Researcher: The target is a putative quinol monooxygenase from Bacillus: MIIIHAIFQVDPAKKQSFLEEIQPLLHGSREESGNVSYDLYKDTEKENVYTMVEVWKDGEAVASHNTSEHFTSFVRACL

The starting nanobody, numbered sequentially, is: DVQLQASGGGSVQAGGSLRLSCVASQNVKLDHMAGWYRQVPGSQRERVALITRQFTDYAGSVEGRFTISRDNAKNSIYLQMNNLKPEDSAVYYCRAYYRRFYWGQGTQVTVSS

This is the structural model for those sequences.
């Protein structure tokens, strides 16, 4: 079981687009058979900071996720 | 086609309250992102509230006055709008993500001073 914390510092001017653009990533990741959970949290003290908390069955599940369309599309749209 | 139906708009005096409802058809689940947007004629739609499985988020202009909530059993979200001001007058739309984005039809809110 692998737990990942990914931190997003979001440009305040892009917060609305970020919260909408990340929805396909959330949906697609939760449908992967190797995914246990995939949830976005808002930092209660830091404006525009979000944490993705991911739980995966194993390293093969993570590798598959990193090559998925929903992941690569999000990276291209946001980076 | 209409997969989200917004209702509950109306006219109210400043300081009053309204509760908006948005019901999704059974092929659209409101268990991911959903939200409320508003539009004044000639302007772009602005987000006023958003709900996810983990948190809510509000525009600064409505924080403390508006509350978004969800009832999964009724496949619905709500917007409780308290202490309404004339600048809250707009057409209100619900929006949701379920495999793709959907918009509801608008419901008019009019706040008179």

Modeller: All structures and effects on binding here are computed predictions, with nothing measured.

Researcher: The first trial makes D57→W and R99→H in the binder. D57 forms salt bridges with target K15 and K42, and R99 rests against target H27. What happens?

Modeller: The pair is expected to reduce affinity sharply, and no reliable pose emerges. Losing the acid between two lysines is a plausible cause, though H99 may contribute.

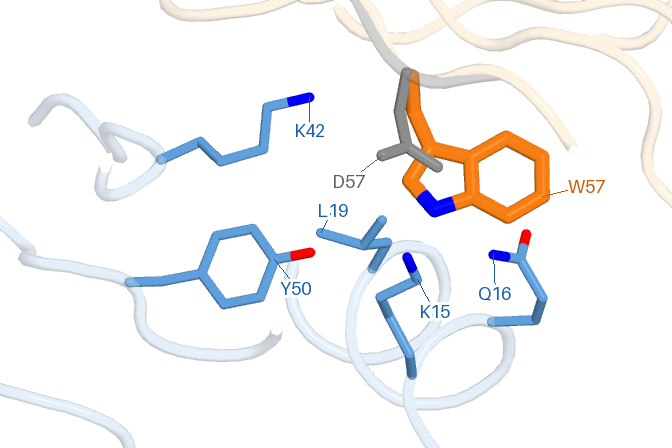
D57→W overlaid on the earlier pose near target K15 and K42, with the old side chain gray, the new one orange and target residues blue. In every panel, a dashed line is a polar contact in that particular model; the text goes by what most predictions agree on, which may be fewer bonds.

Researcher: Back on the starting design, what about Y97→F and R99→K? Y97 lies against target Q23, P24 and H27, sharing that histidine with R99.

Modeller: Expected affinity falls. Both new side chains keep those contacts, but binder H32 loses its hydrogen bond to target R30, and binder D57 sits near the like-charged target E47. The cost may therefore be indirect.

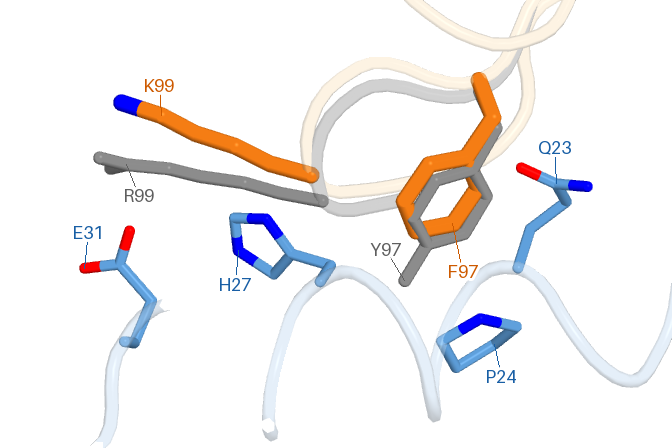
Y97→F and R99→K beside target Q23, P24 and H27.

Researcher: Next come K29→R and Q54→G. K29 has no lasting target contact, while Q54 hydrogen-bonds to target D39 and touches target Y41.

Modeller: A large loss of affinity is predicted, with no dependable pose. Glycine removes a contacting side chain and loosens the backbone, making it the likelier cause.

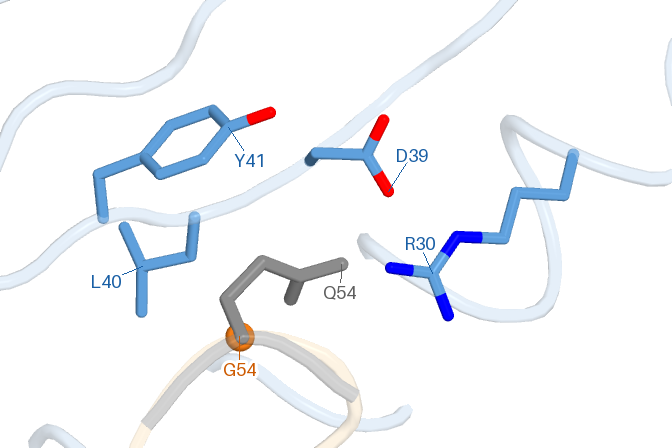
Q54→G near target D39 and Y41.

Researcher: And T56→D with D57→H? The backbone of T56 hydrogen-bonds to target K42, one of D57's two lysine partners.

Modeller: These are expected to reduce affinity greatly, and the binder's placement becomes uncertain. Perhaps an acid at 56 cannot stand in for one at 57.

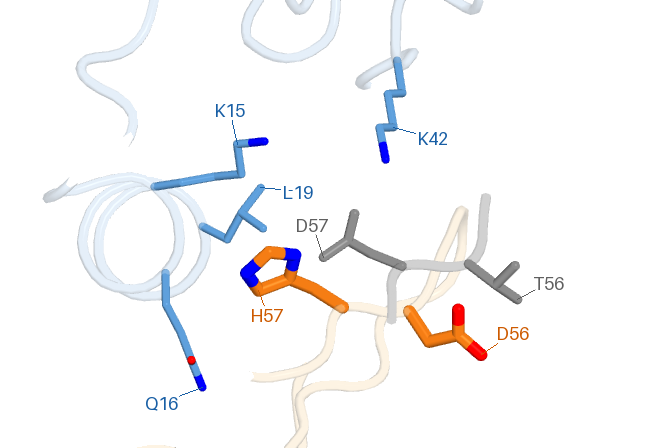
T56→D and D57→H near target K15 and K42.

Researcher: How do L50→V and Y97→K fare? L50 touches target L19, and Y97 covers the target helix at Q23, P24 and H27.

Modeller: Predicted affinity drops steeply, without a trustworthy pose to inspect. Valine shortens a hydrophobic contact and lysine replaces a flat ring with a flexible charged chain, so either could spoil the packing.

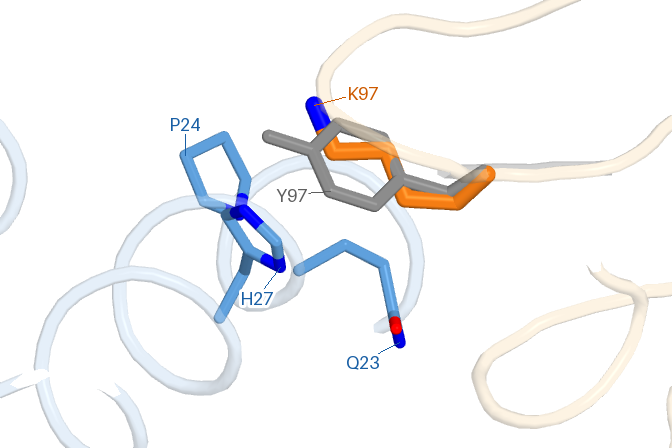
Y97→K overlaid on the earlier pose beside target Q23, P24 and H27.

Researcher: Now R53→Y and F55→Y. R53 sits near target R30, another positive charge, and F55 nestles among target L19, L40, Y41, K42 and Y50.

Modeller: Together they are expected to reduce affinity substantially. No clear pose results. Any relief of repulsion may be outweighed by crowding a hydroxyl into F55's site, but the effects cannot be separated.

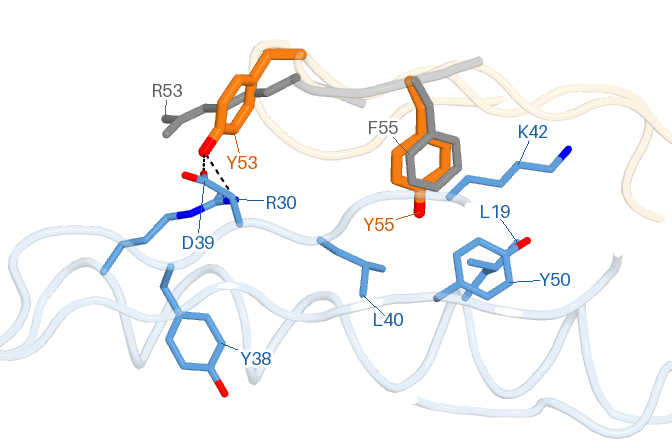
R53→Y and F55→Y with target L19, R30, L40 and Y50.

Researcher: What about F55→L in that same site, with F101→Q, whose original ring lies against target E20 and Q23?

Modeller: Much weaker binding is predicted, and the complex is poorly defined. Removing two aromatic rings at once probably sacrifices too much packing surface.

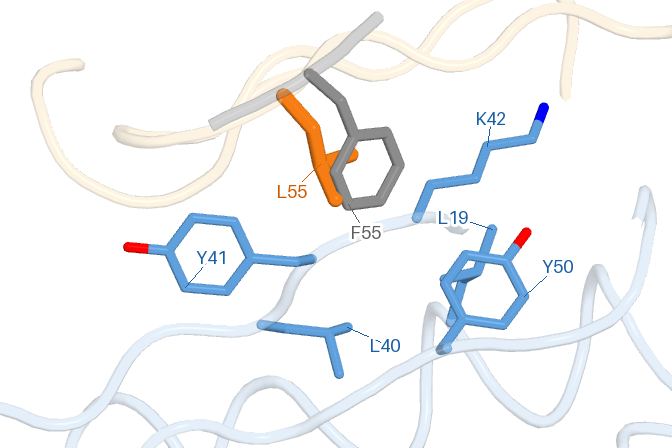
F55→L among target L19, L40, Y41, K42 and Y50.

Researcher: Suppose F55→L comes instead with M33→F, where methionine touches target Q23.

Modeller: Expected affinity is about unchanged, so the starting design stays. L55 keeps only target Y50, and binder D57 loses its bridge to target K15. However, F33 reaches target E20 as well as Q23, and binder Y98 meets target H27, which may compensate.

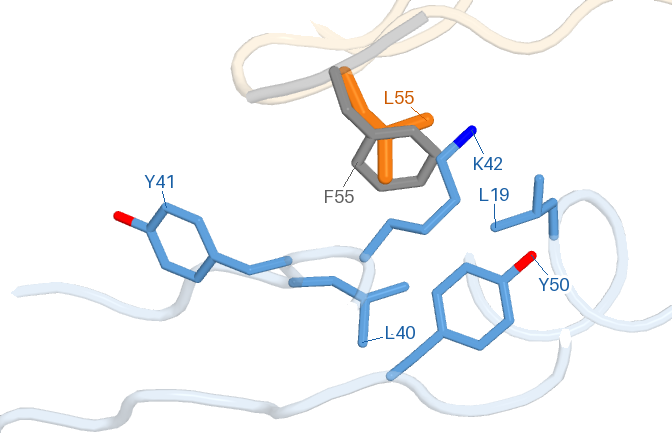
F55→L with target Y50 and neighbouring L19, L40, Y41 and K42.

Researcher: Next are D57→E, at the acid bridging target K15 and K42, and R99→K, beside target H27.

Modeller: This pair is expected to enhance affinity and becomes the best design so far. E57 lies against target K15, keeps that salt bridge and hydrogen-bonds to target Y50. K99 still touches H27, and binder R47 gains a hydrogen bond to the backbone of target Q16. Glutamate's longer reach may help, though its effect is not isolated.

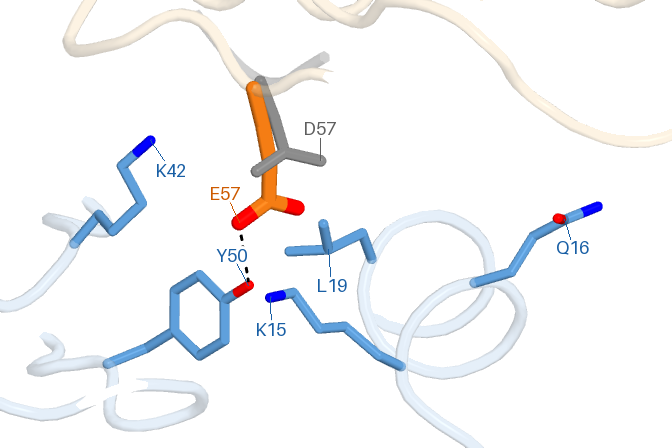
D57→E near target K15, K42 and Y50.

Researcher: On that design, what do F55→W and Y97→D do? F55 now touches target L40, Y41, K42 and Y50, and Y97 still covers target Q23, P24 and H27.

Modeller: They are expected to reduce affinity severely, leaving no credible pose. Tryptophan may be too bulky for its site, and aspartate offers little surface to the helix.

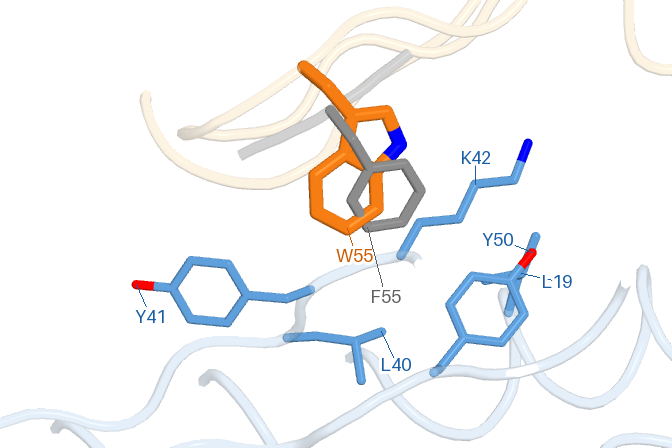
F55→W among target L40, Y41, K42 and Y50.

Researcher: Then M33→Y and F101→W? Both old residues touch target Q23, and F101 also meets target E20.

Modeller: Predicted affinity rises, and both substitutions carry forward. The new rings keep the same partners, while binder R47 loses its hydrogen bonding to target Q16. Larger side chains may cover the helix better, but the contacts alone do not explain the gain.

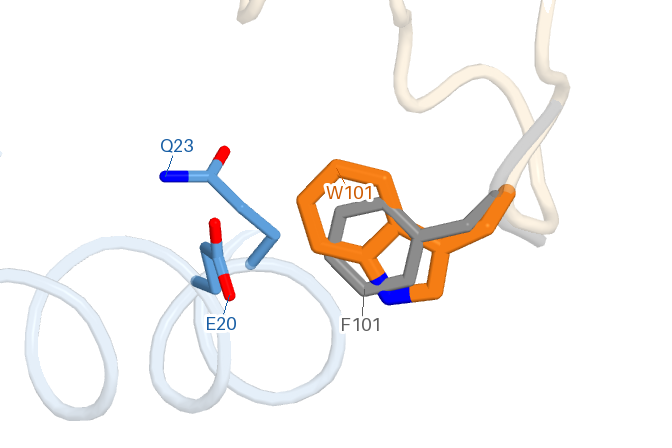
F101→W beside target E20 and Q23.

Researcher: What of F55→L with E57→R? F55 sits against the target strands, while E57 pairs with target K15 and hydrogen-bonds to target Y50.

Modeller: A steep fall in affinity is expected, and the pose is unresolved. Since leucine was tolerated once, the stronger suspect is arginine's positive charge beside the target lysines.

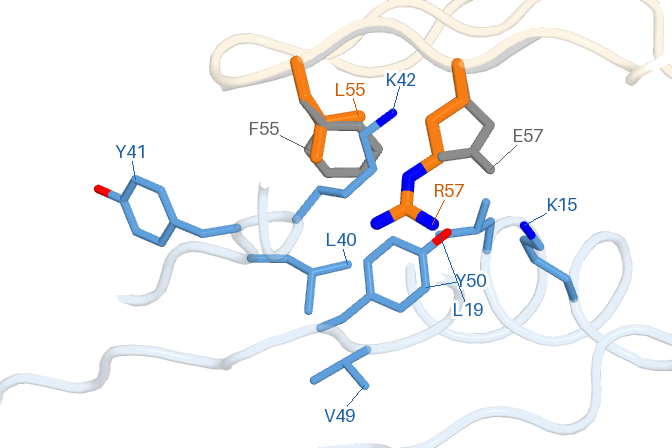
F55→L and E57→R overlaid on the earlier pose near target K15, K42 and Y50.

Researcher: Now H32→G and Q54→Y. H32 hydrogen-bonds to target R30, and Q54 hydrogen-bonds to target D39 while touching target Y41.

Modeller: The combination is expected to enhance affinity, making it the best design so far. G32 makes no lasting contact, but Y54 keeps the D39 hydrogen bond and lies against both D39 and Y41. Binder R47 gains bonds to target Q16 and E20, binder E57 trades its bridge to target K15 for contact with K42, and binder T56 loses its backbone bond. Tyrosine may suit this spot by combining a broad ring with a hydrogen-bond donor, though glycine could also help the loops settle.

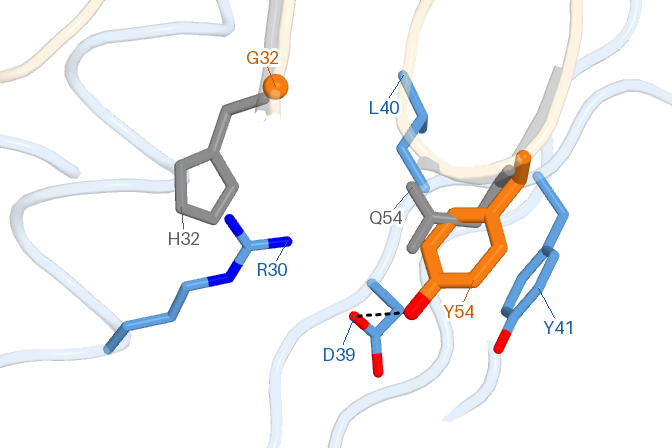
H32→G and Q54→Y near target R30, D39 and Y41.

Researcher: From there, Y33→E and Y54→L replace the ring on target Q23 and the ring on target D39 and Y41. What follows?

Modeller: Modelled affinity is far lower. E33 hydrogen-bonds to Q23 and touches target L19, while L54 keeps its packing but cannot hydrogen-bond to D39. Binder R47 also loses its bonds to target Q16 and E20. Those losses, or a new acid near E20, could be responsible.

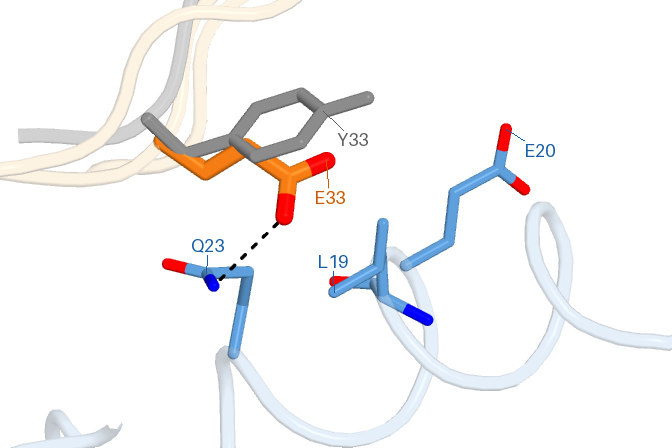
Y33→E beside target L19, E20 and Q23.

Researcher: And F55→D with E57→W? F55 touches target Y41, K42 and Y50, and E57 bonds to the latter two.

Modeller: They are expected to reduce affinity markedly. The pose shifts: D55 bridges target K15 and K42 and hydrogen-bonds to Y50, W57 leans on target K15 and Q16, and binder Y54 loses its bond to target D39. The relocated salt bridges apparently cannot replace the earlier arrangement of ring and acid.

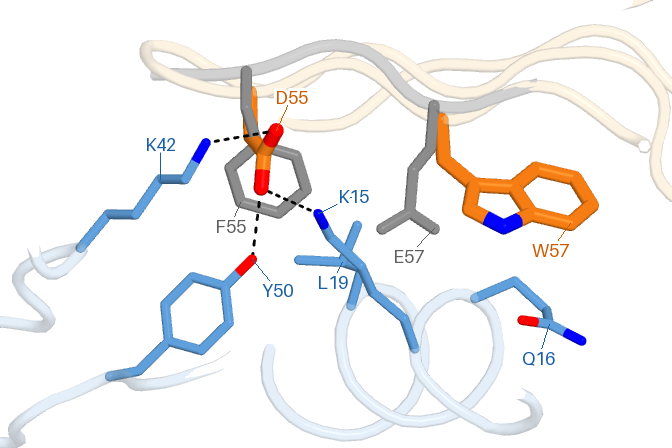
F55→D and E57→W near target K15, Q16, K42 and Y50, with the old binder overlaid on the new pose.

Researcher: What about E57→D and Y97→F? E57 engages target K42 and Y50, and Y97 rests on target Q23, P24 and H27.

Modeller: Predicted affinity stays about level, so neither is kept. D57 bridges target K15 and K42 and binder T56 regains its backbone bond, perhaps offsetting the lost bonds to target Y50, Q16 and E20. F97 keeps tyrosine's contacts, suggesting that the ring does most of the work.

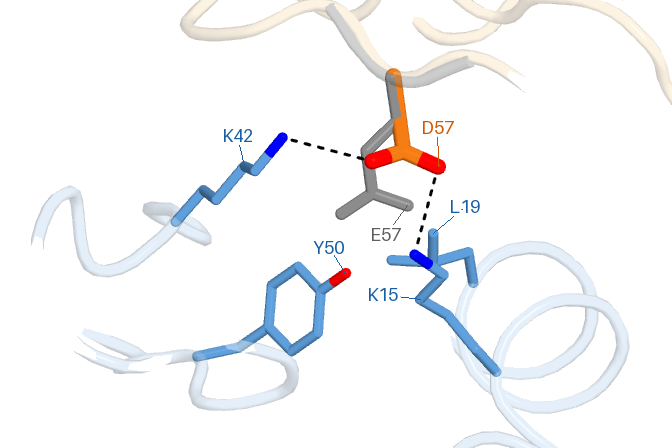
E57→D near target K15, K42 and Y50.

Researcher: Which design is best overall?

Modeller: The one carrying H32→G, M33→Y, Q54→Y, D57→E, R99→K and F101→W, which together are expected to enhance affinity greatly over the start: DVQLQASGGGSVQAGGSLRLSCVASQNVKLDGYAGWYRQVPGSQRERVALITRYFTEYAGSVEGRFTISRDNAKNSIYLQMNNLKPEDSAVYYCRAYYKRWYWGQGTQVTVSS

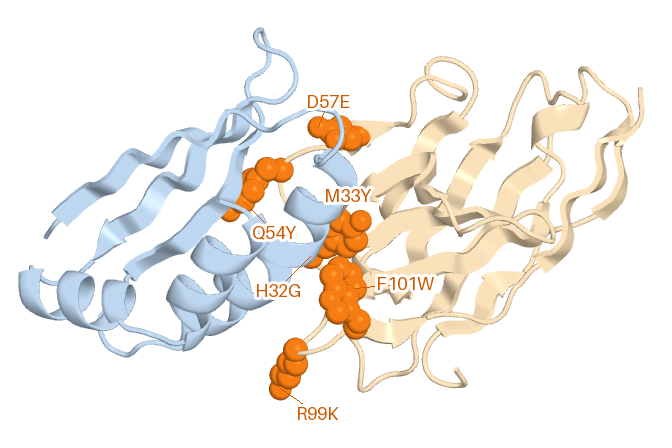
The final complex, with the target pale blue, the binder pale orange and the changed side chains as orange spheres.

Researcher: What does this target want from a binder?

Modeller: Along the target helix from E20 to H27, the predictions favor aromatic surfaces from binder Y33, Y97 and W101, with K99 alongside. Binder Y37, R47 and R95 supply polar partners for target E20. On the strands, they favor a ring at binder 54 that can hydrogen-bond to target D39, phenylalanine at 55, and an acid at 57 facing target K15 and K42.

They disfavor losing that acid, charges at 33 or 97, glycine or leucine at 54, and tyrosine, tryptophan or aspartate at 55, where leucine is tolerated only alongside F33. Because every trial pairs two substitutions, each single-position preference remains an inference.